Interviewer: Odorant binding protein 3 from Mirini presents oily helical surfaces interspersed with charged side chains and proline-rich loops. How does a minibinder of 84 residues accommodate such mixed chemistry?

The target is: MFSSATLVCLFAVALTQGQLDEDPECRPPHPPGKDDKCCTIPELIVGENMQAMMKQCFEESGMERRPPGPPGSGTPPTPEEIEAHRSAHECVDECFFKAAKFMNSDGEFDLEAMKTAAASVFTGDWAPLGSETIDKCFASAKSQVSASAKCTSGAHRAKKCILRNFIINCPPSAWNDSTDCAALKARLTKCSNAMPPFPHHKH

The starting binder is: MSAEQSAFQAYLTLLLFDEAVDKAYEFIDAYGDADDDDLTPDQRELRRLSKAILDGYFYGSTDGSSAFDAWFDAFRAFQDFLRR

Structure prediction before any mutation:
């Protein structure tokens, strides 16, 4: 007969699968904000034409939203709502990649086109990291998306890998060498599913 | 800059939007219920911006057509705050 503790543990795992990290070493620090400024990424420039394309791709994604209400009146999103938004983001990023010619109609990535485009952002110490990150993160991206998903290229899944790789391998010139940042790098290196923090970028 | 260069930068900017939602949720979980007197002015502003991101991301507007614009504006304010 299973012990009560064993049954509760199995039930908790089934209910929280994919939602919470059970390893305390893999949890982000509390309170938040201690590791926000560890790696300074190059400035990103989004003009009005690209902002309009971002808007079009979001609107075409079919992303479901709760009915409007007073600001701050809503409850936190459920795990199901979070996953639905992540699935819709696959369609947003796929829309964007097709428009930019980073992906063909069969859903295959053009890594050389991406690297060429990235070279204007990732210069100097960032250039080797930018190229290596594209090779690394797009090689496995498609396999991380359910075959039954509406959009299956993996363009959205690559983002987590990109941000994690930037932080783990941040060029020394862009790295804030602090105790909190060393802990962040160690956590991301050890914990393959740990969420990266919001990156800092220079003006 | 070429259209391809602009598109790649926009793609990475969409990465920052995704992470801002997660960060906003983390901040609201930590500080959402705190009394104003227990927060610094910067923490109060960050709480306000985090609520704005979550409202724009998960809730539609009354006209429906501007949900992305509201979310994008909240995200810009959040980024500007973090640069300070």
């Amino acid at each position: 007969m299973f012990s009560s503790a064993t049954l509760v543990c199995l039930f908790a795992v089934a209910l929280t699968q994919g939602q919470l990290d059970e390893d305390p070493e893999c949890r982000p620090p509390h309170p938040p904000g201690k590791d926000d400024k560890c790696c300074t990424i190059p400035e990103l420039i989004v003009g009005e034409n690209m902002q309009a394309m971002m808007k079009q791709c979001f609107e075409e994604s079919g992303m479901e939203r709760r009915p409007p209400g007073p600001p701050g009146s809503g409850t936190p999103p459920t795990p199901e709502e979070i996953e639905a938004h992540r699935s819709a983001h696959e369609c947003v990023d796929e829309c964007f990649f097709k428009a930019a010619k980073f992906m063909n109609s069969d859903g295959e990535f053009d890594l050389e086109a991406m690297k060429t485009a990235a070279a204007s952002v990732f210069t100097g110490d960032w250039a080797p990291l930018g190229s290596e990150t594209i090779d690394k993160c797009f090689a496995s991206a498609k396999s991380q998306v359910s075959a039954s998903a509406k959009c299956t290229s993996g363009a959205h899944r690559a983002k987590k890998c990109i941000l994690r790789n930037f932080i783990i391998n941040c060029p020394p010139s862009a790295w804030n060498d602090s105790t909190d940042c060393a802990a962040l790098k160690a956590r991301l290196t050890k914990c393959s599913n740990a969420m990266p923090p919001f990156p800092h970028h220079k003006h | 800059m070429s259209a391809e260069q602009s598109a790649f930068q926009a793609y990475l900017t969409l990465l920052l939007f995704d992470e801002a939602v997660d960060k906003a949720y983390e901040f609201i979980d930590a500080y959402g219920d705190a009394d104003d007197d227990d927060l610094t002015p910067d923490q109060r502003e960050l709480r306000r911006l985090s609520k704005a991101i979550l409202d724009g991301y998960f809730y539609g507007s009354t006209d429906g057509s501007s949900a992305f614009d509201a979310w994008f504006d909240a995200f810009r304010a959040f980024q500007d705050f973090l640069r300070r």

Designer: Every structure and binding outcome here is computed, not measured. The binder's first helix lies along target residues including Met54, Phe102, Leu163 and Phe198. Its second meets the loop around target Arg66, and its third reaches target Phe58 and Phe198.

Interviewer: Taking the start as the incumbent, our best so far, does p.Glu19Asn + p.Leu46Arg outperform it at binding?

Designer: Yes, it is predicted to, and it becomes the incumbent. Like the glutamate, binder Asn19 rests against target Leu163 and Phe198, but its amide adds hydrogen bonds to the backbone of target Pro196 and Phe198. Binder Arg46 forms a salt bridge with target Asp36, where leucine has no lasting contact. Either substitution could be responsible.

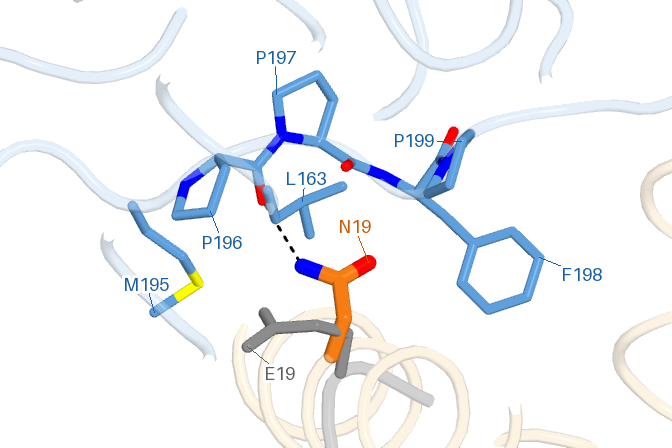
The p.Glu19Asn site with target Leu163, Pro196 and Phe198, showing the old side chain in gray, the new in orange and target residues in blue. Only one of the repeated predictions is pictured each time, with dashes for its possible hydrogen bonds; the text counts only contacts that most of the models share.

Interviewer: Does p.Ser61Glu weaken binding?

Designer: No, predicted binding looks unaffected, so the incumbent stays. Serine and glutamate both merely graze target Pro68 from a binder loop, and the added charge finds no partner.

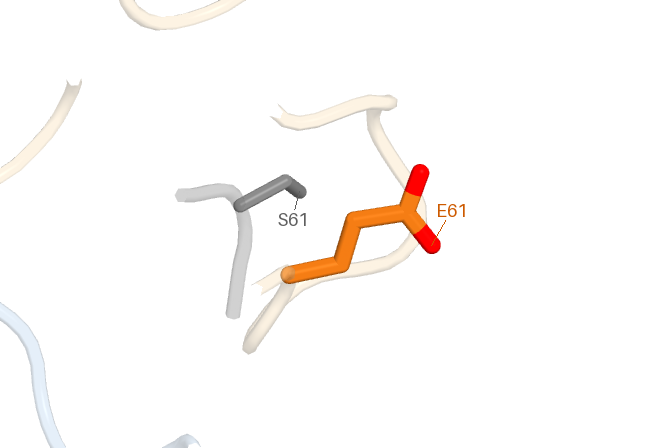
The p.Ser61Glu site, with no target residue near enough to draw.

Interviewer: Is binding diminished in the p.Tyr31Phe + p.Tyr57His variant?

Designer: No, it is modelled as undiminished, though neither substitution is kept. Binder Phe31 covers target Pro31 and Pro32 without the hydroxyl. Binder His57 hydrogen-bonds to target His85, whereas tyrosine bonds to His89. Binder Asn19 also loses its bonds to the target backbone, suggesting they are dispensable.

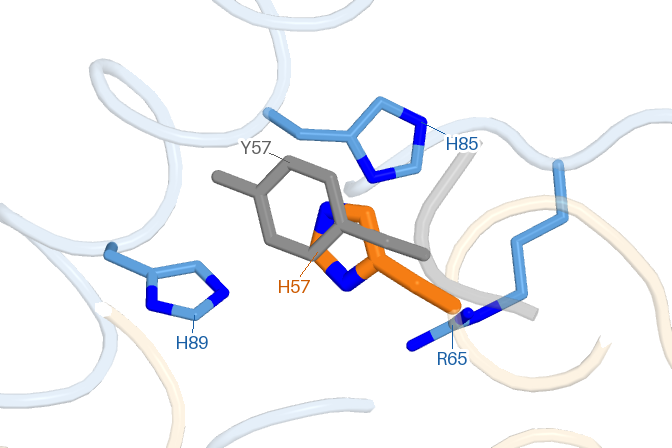
The p.Tyr57His site with target Arg65, His85 and His89.

Interviewer: Following p.Ala3Gly, how does the binder compare with the incumbent?

Designer: It is expected to bind comparably, and alanine stays. Its methyl only brushes target Met50, so glycine gives up little.

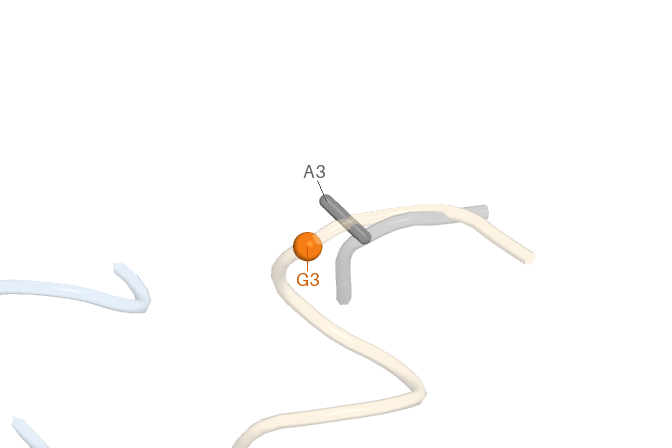
The p.Ala3Gly site, with no target residue within drawing range.

Interviewer: Does p.Glu4Ala + p.Lys51Arg outperform the incumbent?

Designer: No, they perform alike in the predictions, and the incumbent stands. Binder position 4 skims target Phe102 and Ala117 with either side chain. Binder Arg51 loses lysine's contact with target Gly74. Both positions seem peripheral.

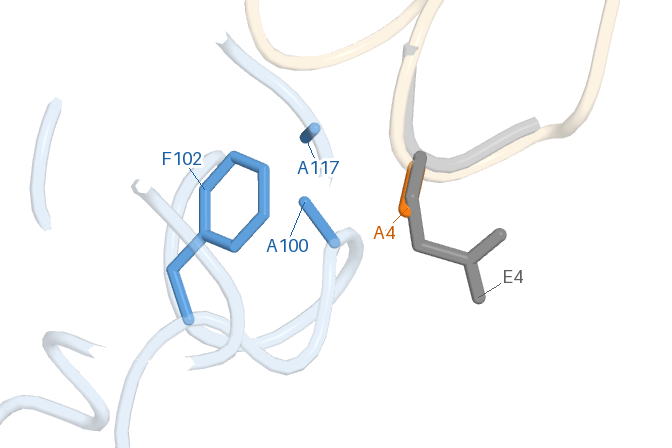
The p.Glu4Ala site with target Ala100, Phe102 and Ala117.

Interviewer: Does p.Asn19Tyr + p.Phe68Asp weaken binding?

Designer: Yes, it is predicted to, and the pair is dropped. Binder Phe68 lies against target Gln51, Met54, Lys55 and Phe58, and aspartate trades that packing for a salt bridge with target Arg65. Binder Tyr19 spreads onto target Met195 and Pro196 but loses the hydrogen bond to Phe198. Uncovering a hydrophobic patch is a plausible cost, although tyrosine may contribute.

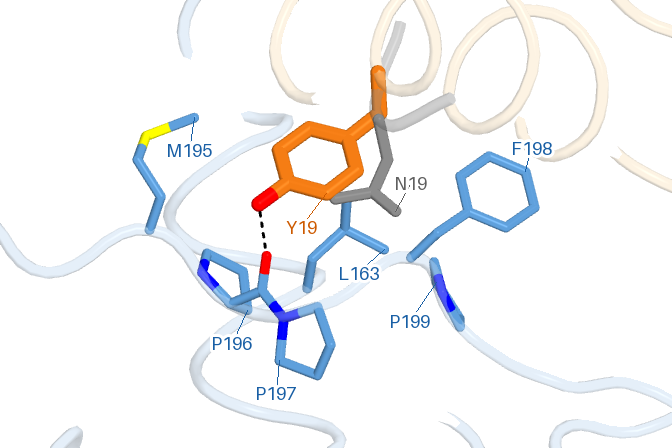
The p.Asn19Tyr site with target Leu163, Met195, Pro196 and Phe198.

Interviewer: Is binding diminished with p.Leu14Ile + p.Asn19Leu?

Designer: No, computed binding is undiminished, and the incumbent remains. Binder Ile14 still touches target Met54 and adds Phe96. Binder Leu19 retains target Leu163 and Phe198, but its side chain cannot hydrogen-bond. Packing may suffice there, unless isoleucine masks a loss.

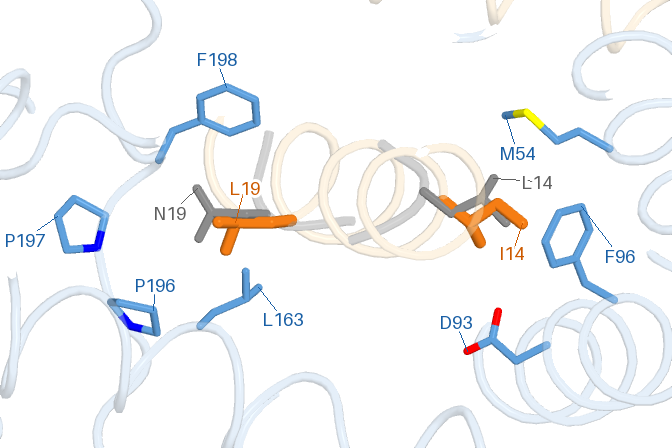
The p.Leu14Ile + p.Asn19Leu sites with target Met54, Phe96, Leu163 and Phe198.

Interviewer: How does the binder compare following p.Leu12Gln + p.Leu16Lys?

Designer: It is predicted to bind far worse, so both leucines stay. Binder Leu12 sits against target Leu44 and Phe122, and binder Leu16 against target Ile41, Phe198 and Pro199. Glutamine bonds to the target backbone at Pro42 and Leu44, and lysine pairs with target Glu43. These interactions probably fail to repay the lost packing and the cost of stripping water from polar groups.

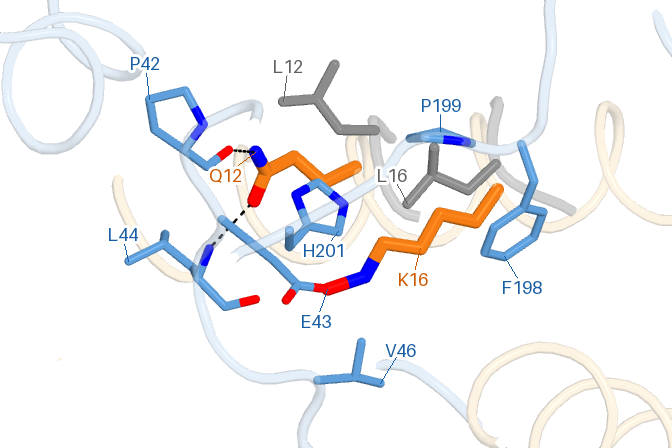
The p.Leu12Gln + p.Leu16Lys sites with target Pro42, Glu43, Leu44 and Phe198.

Interviewer: Does the p.Phe58Thr variant outperform the incumbent?

Designer: No, they are modelled as performing alike, and phenylalanine stays. The binder's ring contacts target Arg66, Pro77 and His85, while the smaller threonine settles against target Pro67. This region appears to accept different arrangements.

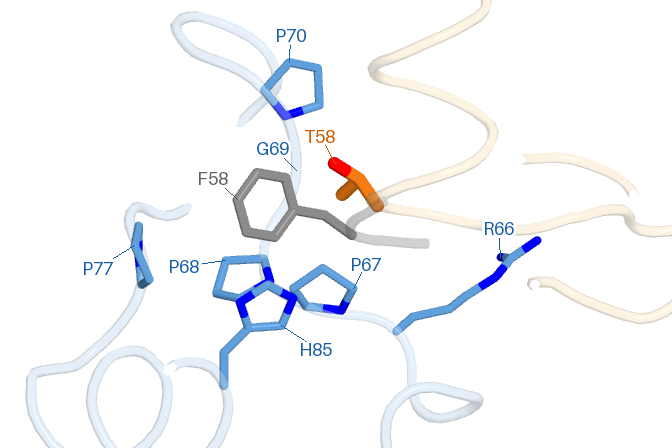
The p.Phe58Thr site with target Arg66, Pro67, Pro77 and His85.

Interviewer: Does p.Leu82Met weaken binding?

Designer: No, it strengthens predicted binding, and this variant becomes the incumbent. Near the end of the third helix, binder Met82 preserves leucine's contact with target Phe198 and also reaches Asp36. Its longer, flexible chain may fit better between them. Elsewhere, binder Leu14 gains contact with target Phe58.

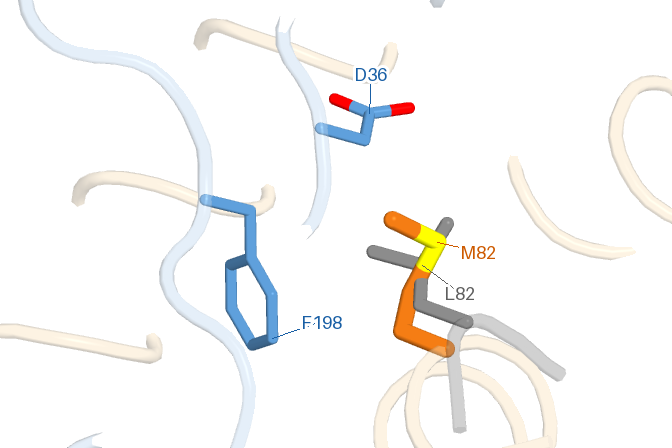
The p.Leu82Met site with target Asp36 and Phe198.

Interviewer: Is binding diminished in the p.Thr13Val + p.Tyr57His variant?

Designer: No, it is expected to be undiminished, but neither is carried forward. Binder Val13, shaped much like threonine, keeps target Val46 and adds Leu44. Binder His57 stays against target His89 without tyrosine's hydrogen bond, which again looks optional.

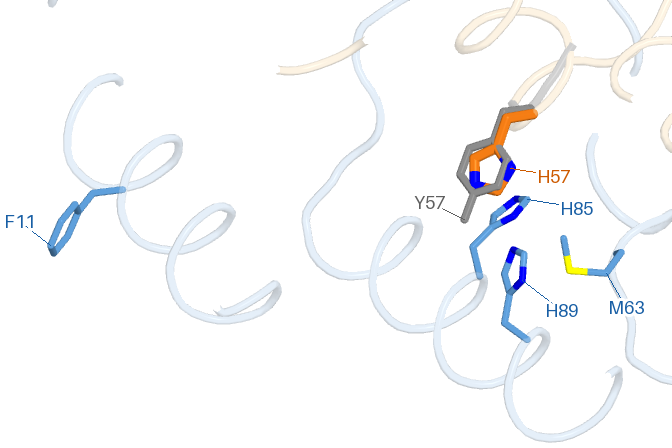
The p.Tyr57His site with target His85 and His89.

Interviewer: After p.Tyr25Leu, how does the binder compare?

Designer: It binds comparably in the model, so tyrosine stays. Binder Tyr25 has no persistent partner in this incumbent, whereas leucine reaches target Ile82. Binder Leu14 meanwhile leaves target Phe58, so small gains and losses may cancel.

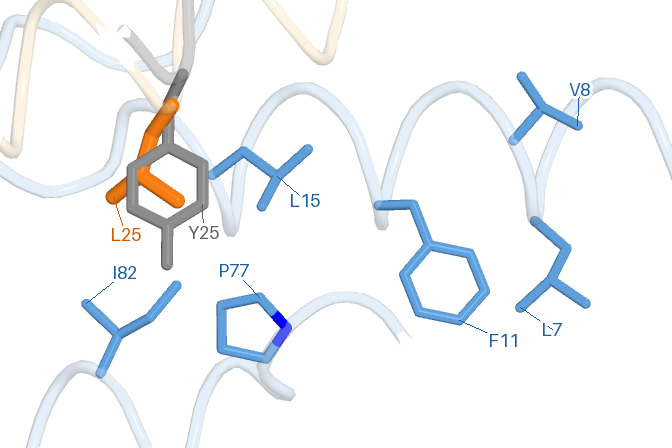
The p.Tyr25Leu site with target residues including Pro77 and Ile82.

Interviewer: Does p.Gln9His + p.Tyr11Arg outperform the incumbent?

Designer: No, it is predicted to underperform by a wide margin and is discarded. Binder Tyr11 nestles among target Phe96, Phe97, Phe138, Lys159 and Ile162, hydrogen-bonding to the backbone of Ala155. Arginine instead lies against target Phe96, Phe97 and Phe102, bringing charge into oily surroundings. Binder His9 loses glutamine's bond to the backbone of target Ile45. Poorer filling of the pocket is a likely cause, but the effects are not separated.

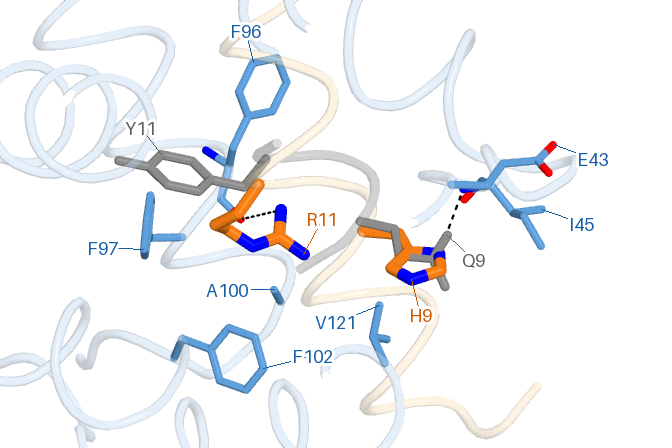
The p.Gln9His + p.Tyr11Arg sites with target Ile45, Phe96, Phe97 and Val121.

Interviewer: Does p.Phe8Leu + p.Leu15Ile weaken binding?

Designer: No, computed binding strengthens, and both enter the incumbent. Binder Leu8 keeps target Phe102, Ala117 and Ala118 but gives up Phe122 and Ile134. Binder Ile15 touches target Lys159, Ile162 and Leu163, just as leucine does. The contacts do not explain the gain.

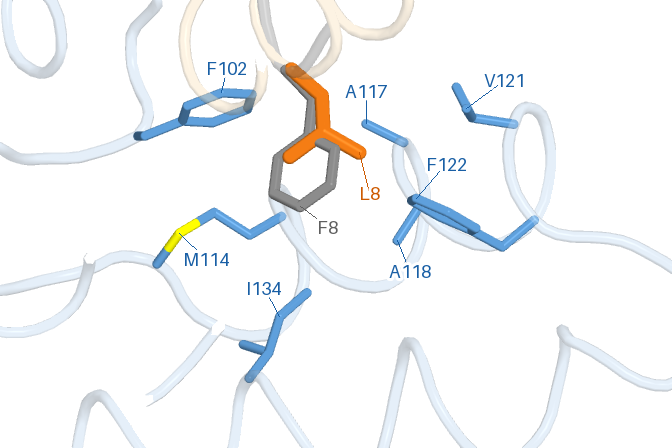
The p.Phe8Leu site with target Phe102, Ala117, Ala118, Phe122 and Ile134.

Interviewer: Is binding diminished with p.Phe68Trp?

Designer: Yes, predicted binding is diminished, so phenylalanine stays. Both rings meet target Met54, Lys55 and Phe58, but nearby binder Trp71 loses contact with target His89. The bulkier indole may disturb its neighbours' fit.

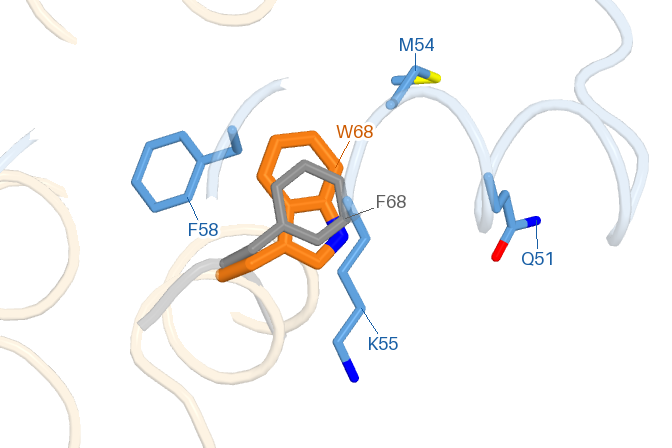
The p.Phe68Trp site with target Gln51, Met54, Lys55 and Phe58.

Interviewer: Following p.Leu8Phe + p.Tyr25Leu, how does the binder compare?

Designer: It is expected to bind comparably, leaving the incumbent in place. Binder Phe8 regains target Phe122 and Ile134. Binder Tyr25 now touches target Pro77 and Ile82, and leucine keeps only Pro77. Tolerance of the restored phenylalanine hints that binder Ile15 matters to the earlier gain, although no variant isolates it.

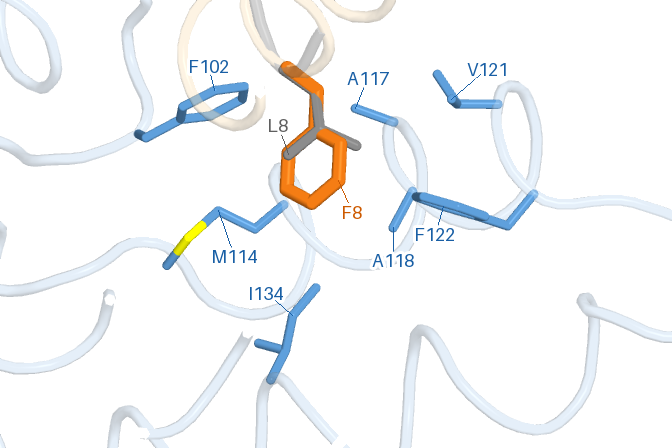
The p.Leu8Phe site with target Phe102, Ala117, Ala118, Phe122 and Ile134.

Interviewer: Does p.Gln5Leu + p.Asn19His outperform the incumbent?

Designer: No, it underperforms in the prediction and is set aside. Binder Leu5 gains contact with target Val121 but forfeits glutamine's hydrogen bond to Ser120. Binder His19 reaches target Met195 and bonds to the backbone at Pro196 and Pro197, no longer at Phe198. Either the lost serine bond or the ring's bulk could be responsible.

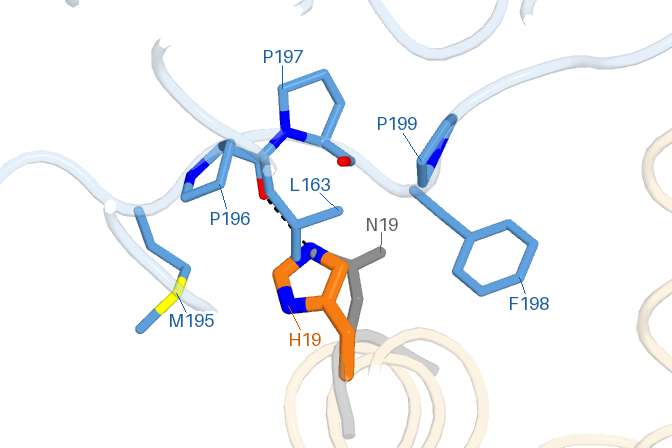
The p.Asn19His site with target Met195, Pro196, Pro197 and Phe198.

Interviewer: Which design is best overall?

Designer: The one carrying p.Phe8Leu + p.Leu15Ile + p.Glu19Asn + p.Leu46Arg + p.Leu82Met. It is predicted to bind far better than the start, and its interface is modelled with confidence.

Its sequence is: MSAEQSALQAYLTLILFDNAVDKAYEFIDAYGDADDDDLTPDQRERRRLSKAILDGYFYGSTDGSSAFDAWFDAFRAFQDFMRR

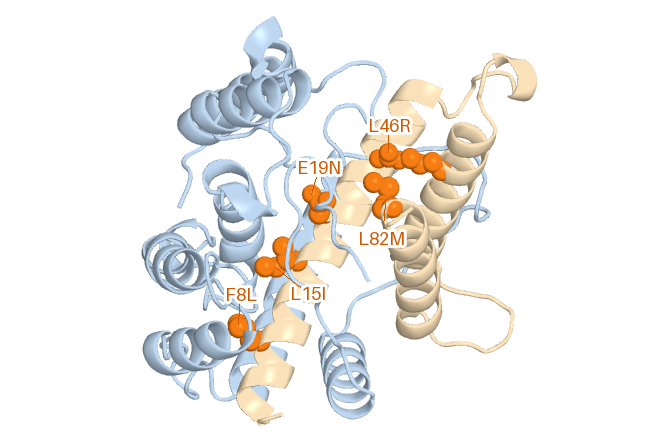
The whole final complex, with the target pale blue, the binder pale orange and side chains that differ from the start as orange spheres.

Interviewer: What does this target want from a binder?

Designer: The predictions favor a largely hydrophobic face on the first helix. That means binder Tyr11 in the aromatic pocket, Leu12 and Leu16 on oily surfaces, isoleucine at 15, and leucine or phenylalanine at 8. Alongside, binder Gln5 and Gln9 offer hydrogen bonds to target Ser120 and the Ile45 backbone. Binder position 19 suits a modest neutral residue, asparagine or leucine, while binder Arg46 complements target Asp36. All these preferences come from paired substitutions, so individual contributions remain uncertain.

Single substitutions give clearer evidence on the third helix, favoring binder Phe68 against target Met54 and Phe58, and binder Met82 between target Asp36 and Phe198. Binder positions 3, 4, 13, 14, 25, 31, 51, 57, 58 and 61 appear to tolerate the replacements tried.

The predictions argue against charged or strongly polar replacements at binder positions 11, 12 and 16, against aspartate or tryptophan at 68 and, more tentatively, against rings at 19. They favor preserving a snug hydrophobic fit over trading it for a new salt bridge or hydrogen bond.